# Side-chain replacements in a minibinder against a SpoIIAA-like protein

Target, a SpoIIAA-like protein from Cytophagales: MKNELKDQEGKVFFTLEYLQDKGIFYAAWFGSYLSVEQVKQGALLFLDEIASHSTSKLMNDNRQLEGVWDEANEWLATEWMPAVIVRGLKKFAHIYSPDLYARLSAEFMQDNSQQFPEGFDLRLFDNQEDAEKWLLSED

Starting binder, 63 residues: GERPLTPSERARLQRQAAKSEEILAYAEEQLKDAGGDEREELEMDARYLRRRLRKIRARFRSN

A model of the two together, with the target as the first chain:
């Protein structure tokens, strides 16, 4: 099933799809300078959806996202990461944006994830093929 | 105040501050010649980096 979140102008800023044949959640972000509330909406939607699926793998695609979103990183590290670890996430592949500032936001998220070494593994990729290969590989 | 930073947390915030300072300096250099939409985006980016640095520096002072 595919879910979409739209801003007040009706523009999609987040999609979430479960890839049944691969056992991977695929999340994609769109737009520029997403607010903390928009990031929370997408992150919480995934948190709800993972509870009803037998998977431990997320592919998060920021290639269509521009602009800094780092203001969300504190909430992601203090609230979302502990919650998603309890829900069973083990592998988080982040396909980073070509935009320097969106990529910097992702680098800080990855850096923050290191405080949970027994929780899940967040890795950065510049392409979908390598991200998928890693998600499907043995740990 | 906030609880004391562990050594690991302090090191992580120090790395993030250093990276933020580096990218902010790059953004400020680009702003010297930027106009139009590029300037507006760079100003937003620089504003966020300055805010992040202020938060990190305040966290260090509260310890």

The site combined a hydrophobic helical surface of the target (L100, Y101, L104 and F108) with the loop residues Y33 and V68 and several acidic residues, including D70, E71, D99 and D111. Helix 1 of the binder laid K19, I23 and Y26 against the hydrophobic surface, while its R12, R15 and Q16 met target D111. On helix 2, E41, M44 and D45 gathered around target Y33, L49 touched target Y101, and Y48, R51 and R52 faced the target segment from V68 to E71.

All structures and outcomes were computed, so statements about binding describe the predicted quality of the interface and were not tested experimentally. In each round, a script made one replacement in the best design so far, called the template.

## 1. E41K

When introduced into the starting binder, E41K was predicted to improve binding. The lysine rested against target Y33, as the glutamate had, and added a salt bridge to target D99. A positive charge probably suited this acidic neighbourhood, enough to offset the loss of a hydrogen bond from binder R12 to target N112 and a salt bridge from binder R51 to target E71. The variant became the template.

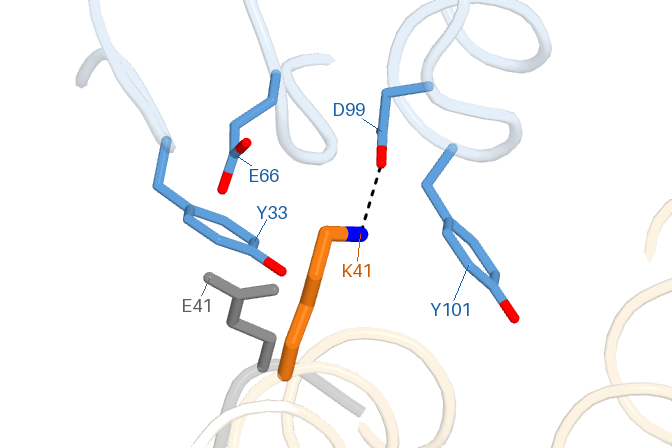
E41K is shown with the old side chain in gray, the new one in orange and target Y33, E66, D99 and Y101 in blue. Here and below, any dashes link polar atoms that lie close in one sampled model; a bond that most other predictions lack is treated as absent in the text.

## 2. Q16H

In silico, the affinity of the Q16H variant improved over that of the template. Glutamine had lain against target F108 and formed hydrogen bonds with target D111 and N112. Histidine kept the F108 contact and the bond to D111, but not the bond to N112. Its flat ring may have been a better partner for the phenylalanine, although the contacts alone did not clearly explain the gain. Q16H was carried forward.

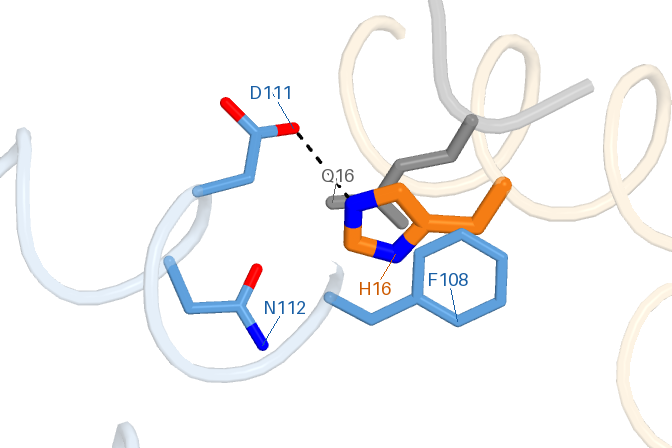
Q16H is shown with target F108, D111 and N112.

## 3. L49A

Versus the template, the L49A variant was predicted to be a much weaker binder. Leucine had reached from helix 2 to target V68 and Y101, whereas the alanine variant could not be placed reliably on the target. A methyl group was presumably too small to fill the hydrophobic space between those residues. L49 was retained.

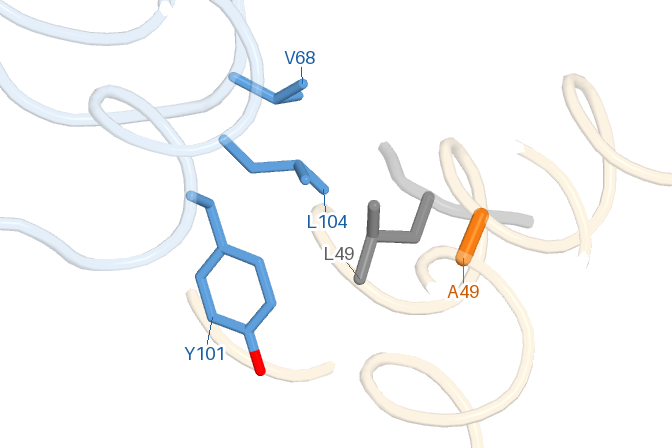
L49A is shown with target V68, Y101 and L104.

## 4. D45W

Modelling suggested that D45W severely hindered recognition of the target. Aspartate had touched target Y33 and Y101 and formed a hydrogen bond with Y33, despite lying near the like charge of target D99. With tryptophan, no dependable binding arrangement emerged. Any relief of charge repulsion was probably outweighed by the bulk of the indole and the removal of the hydrogen-bonding carboxylate. The template was unchanged.

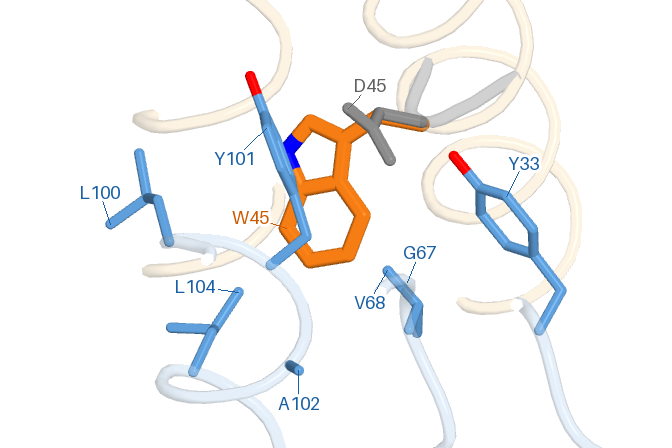
The D45W variant is laid onto the earlier design's pose, with target residues including Y33, V68 and Y101.

## 5. K19I

According to the prediction, the K19I variant bound far worse than the template. Lysine had stretched from helix 1 across target L104 and F108. Although both are hydrophobic, isoleucine left the complex without a well-defined structure. Its shorter, branched side chain may have been unable to reproduce the reach of lysine's flexible methylene chain. The replacement was discarded.

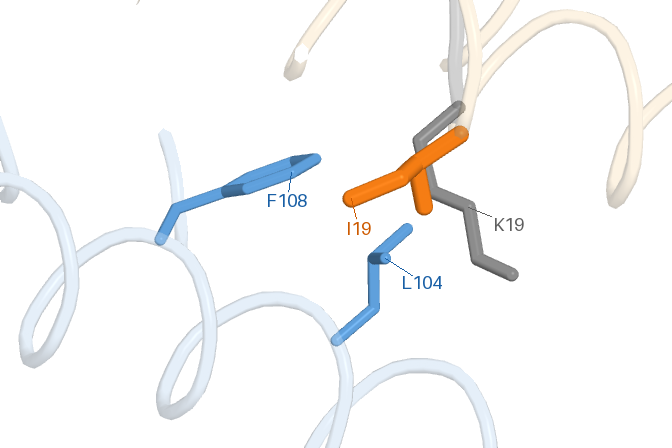
K19I is shown with target L104 and F108.

## 6. A27F

The modelled interface of A27F was far poorer than that of the template. Alanine had touched target Y101, and phenylalanine extended this contact to target L100. However, binder I23 lost its contact with Y101, and binder K41 lost its backbone hydrogen bond to target Y33. The large ring appeared to make room for itself at the expense of existing interactions, and it was not kept.

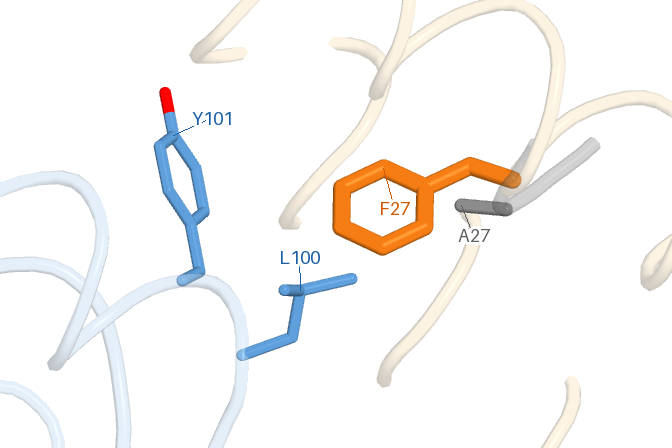
A27F is shown with target L100 and Y101.

## 7. A27T

Introduced into the template, A27T was predicted to improve binding. Threonine preserved alanine's contact with target Y101 and added a hydrogen bond to it. Binder L42 also came to rest against Y101, and binder Y48 gained a hydrogen bond to target D70. A small hydroxyl-bearing side chain could apparently engage the tyrosine without the crowding inferred for phenylalanine. A27T joined E41K/Q16H in the template.

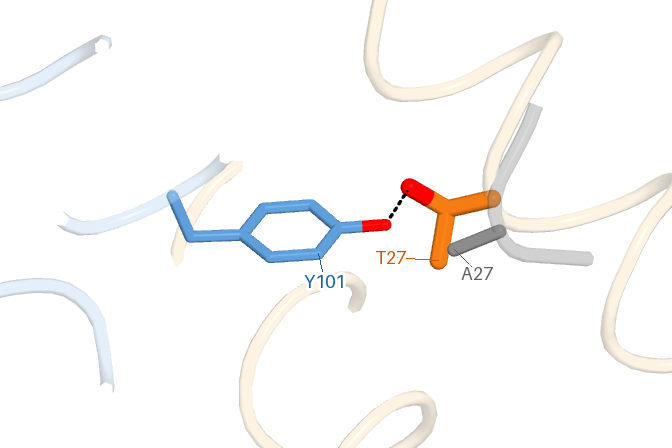
A27T is shown with target Y101.

## 8. Y48R

The computed affinity of the Y48R variant was about on par with that of the template. Tyrosine had contacted target V68, D70 and E71, with hydrogen bonds to D70 and the E71 backbone. Arginine instead lay against target Y33 and V68 and bonded to the target backbone at Y33, L34 and V68. One polar network seemingly compensated for the other, and the template kept Y48.

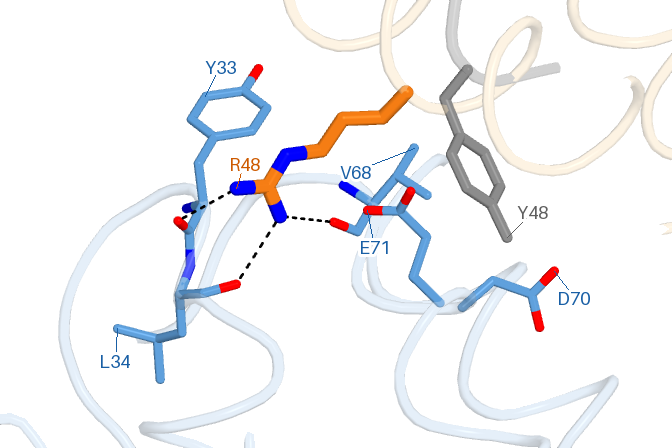
Y48R is shown with target Y33, L34, V68, D70 and E71.

## 9. N63S

Compared with the template, the N63S variant was expected to be an about equally good binder. Neither asparagine nor serine made a persistent contact with the target from this loop position at the binder's C terminus, which probably explained the indifference. The replacement was not carried forward.

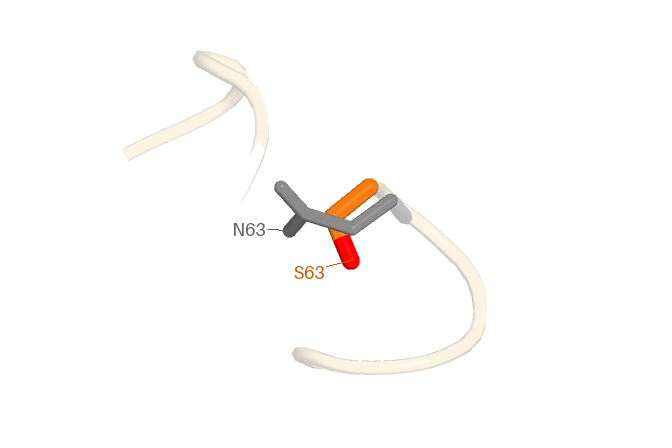
N63S is shown with no target residue close enough to be drawn.

## 10. K19D

The model suggested that K19D greatly hindered recognition of the target. Whereas lysine had spanned target L104 and F108, the aspartate variant yielded no credible bound pose. Aspartate offers little hydrocarbon surface for such packing, and its negative charge may also have been unwelcome near target E107. K19 stayed in place.

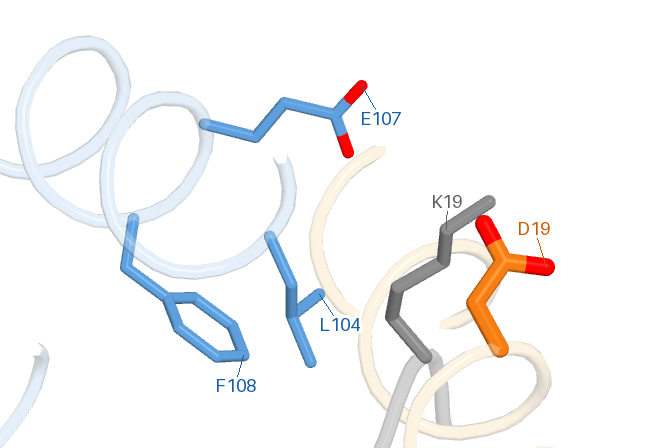
K19D is shown with target L104, E107 and F108.

## 11. R15M

The R15M variant was predicted to bind much less well than the template. Arginine had formed a salt bridge from helix 1 to target D111. Methionine still touched D111 but could not pair with its charge, and the neighbouring binder H16 no longer packed against it. This suggested that the position needed a positive charge as well as a long side chain. The template kept R15.

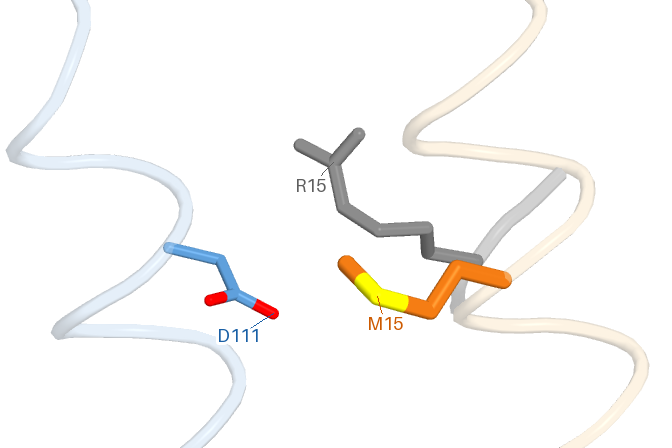
R15M is shown with target D111.

## 12. K19L

For K19L, the computed interface was far worse than that of the template. Leucine kept the contact with target L104 but touched target E107 in place of F108. On helix 2, binder K41 and D45 also lost interactions with target Y33. As with isoleucine and aspartate, a shorter side chain lacking positive charge did not substitute for lysine, though the effects of reach and charge could not be separated. The variant was set aside.

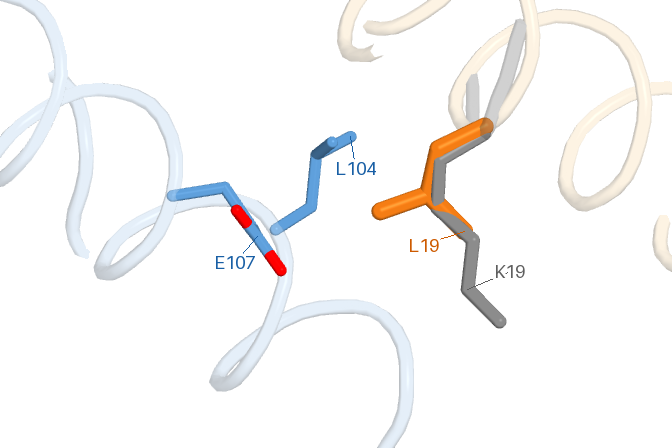
K19L is shown with target L104 and E107, with the old binder laid onto the new pose.

## 13. D45W

When introduced into the template that now carried T27, D45W was again predicted to impair binding severely. This time a pose was obtained, with tryptophan against target Y33, G67, V68 and Y101. Aspartate's hydrogen bond to Y33 was gone, binder T27 no longer packed against Y101, and binder K41 lost both its backbone hydrogen bond to Y33 and its salt bridge to target D99. Broader packing apparently could not repay these losses, and D45 was retained.

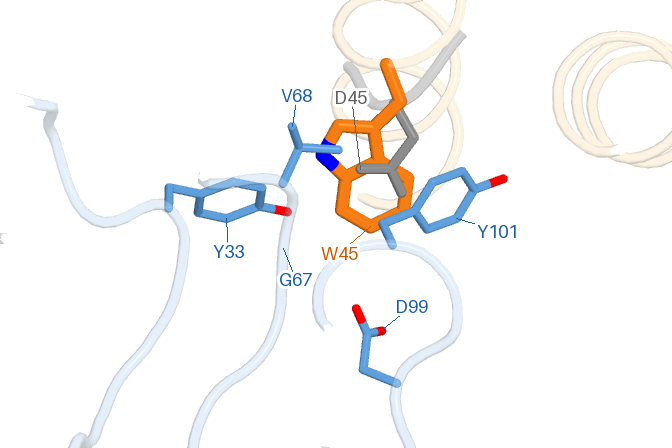
D45W is shown with target Y33, G67, V68, D99 and Y101.

## 14. I23V

In silico, the affinity of the I23V variant roughly matched that of the template. Valine, one carbon smaller, touched the same target residues as isoleucine, namely L100, Y101 and L104. This helix 1 position seemed to tolerate a small loss of volume while the hydrophobic contacts were preserved. With no clear gain, I23 remained.

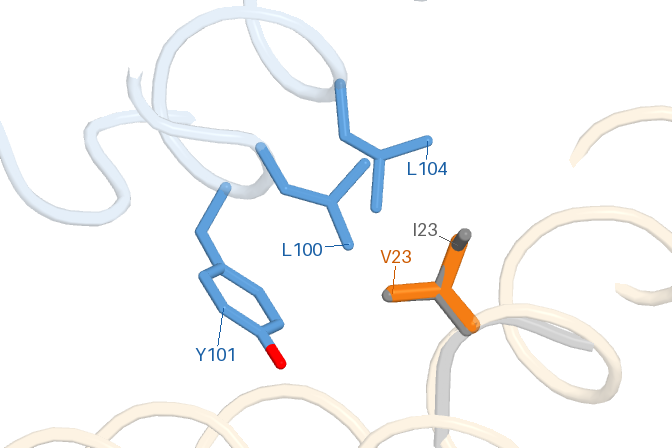
I23V is shown with target L100, Y101 and L104.

## 15. Y48F

Versus the template, the Y48F variant was predicted to be the weaker binder. Phenylalanine still lay against target V68 and D70, but it lost tyrosine's packing against target E71 and the hydrogen bonds to D70 and the E71 backbone. Since arginine had been tolerated while forming other hydrogen bonds, polar anchoring probably mattered more here than an aromatic ring. The template was unchanged.

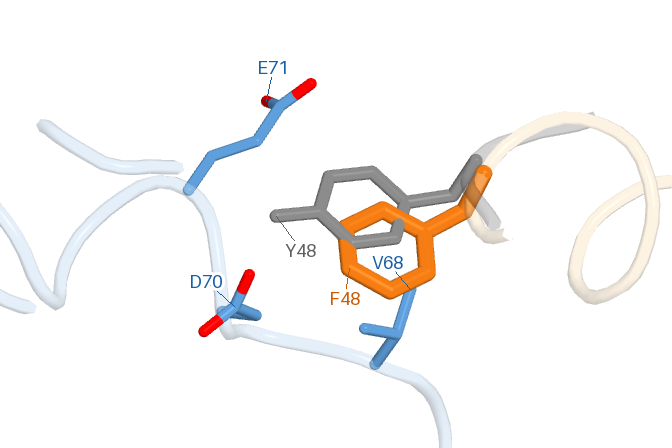
Y48F is shown with target V68, D70 and E71.

## 16. G36E

Modelling suggested that G36E did not appreciably affect recognition of the target. Neither residue engaged the target steadily from this binder loop. Some contacts shifted elsewhere, with target Y33 packing against binder Y48 in place of binder K41 and D45, but without evident net effect. G36 was kept.

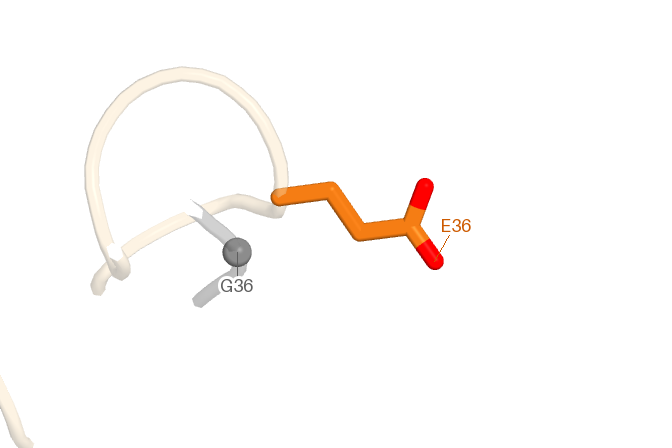
G36E is shown with no target residue near enough to be drawn.

## 17. H16Y

According to the prediction, the H16Y variant bound far worse than the template. Histidine had fitted against target F108 and D111 and formed a hydrogen bond with D111, whereas tyrosine gave no reliable complex. Both glutamine and histidine had supplied that bond, so tyrosine may have been too large, with its polar group too far out to do the same. H16 was retained.

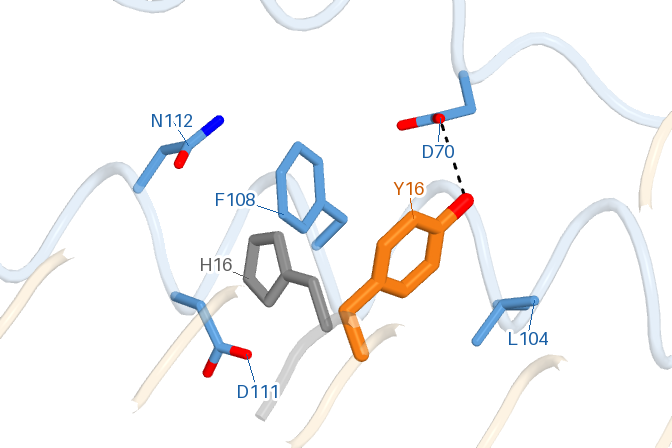
H16Y is shown with target D70, L104, F108, D111 and N112.

## The resulting design

The best design overall was E41K/Q16H/A27T. Its interface was modelled with confidence, and it was predicted to bind far better than the starting binder.

Final binder: GERPLTPSERARLQRHAAKSEEILAYTEEQLKDAGGDEREKLEMDARYLRRRLRKIRARFRSN

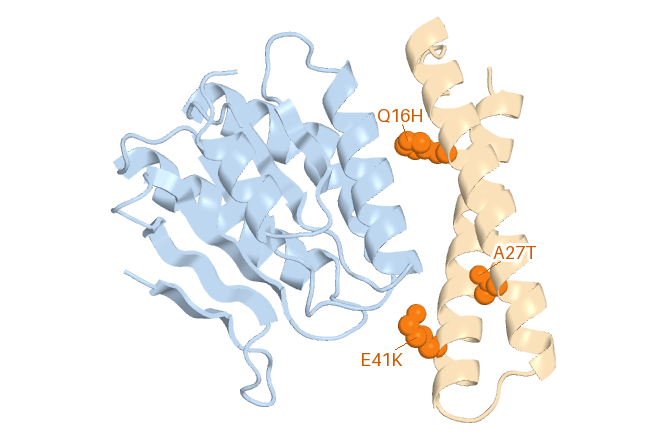
The whole final complex is shown with the target in pale blue, the binder in pale orange and the side chains that differ from the start as orange spheres.

## What the target wants from a binder

The predictions favored close, uncrowded packing on the target's hydrophobic surface. Binder position 49 needed more bulk than alanine, supplied by leucine against target Y101, while position 23 accepted isoleucine or valine. Lysine at position 19, lying across target L104 and F108, was strongly preferred to isoleucine, leucine and aspartate. At position 27, the preference was for a small hydrogen-bonding partner for target Y101, namely threonine.

Around this core, the predictions favored complementary charges and hydrogen bonds. Positive side chains at binder positions 15 and 41 paired with target D111 and D99, respectively, and a compact polar ring at position 16 engaged target F108 and D111. Binder D45 bonded to target Y33, and position 48 fared best with a side chain able to form hydrogen bonds, either tyrosine or arginine.

The changes to avoid were large aromatic residues at binder positions 16, 27 and 45, a shortened side chain at 19 or 49, loss of the charge at 15 and loss of hydrogen bonding at 48. The loop replacements at 36 and 63 offered no predicted benefit, and touching more of the target did not help when it displaced interactions already in place.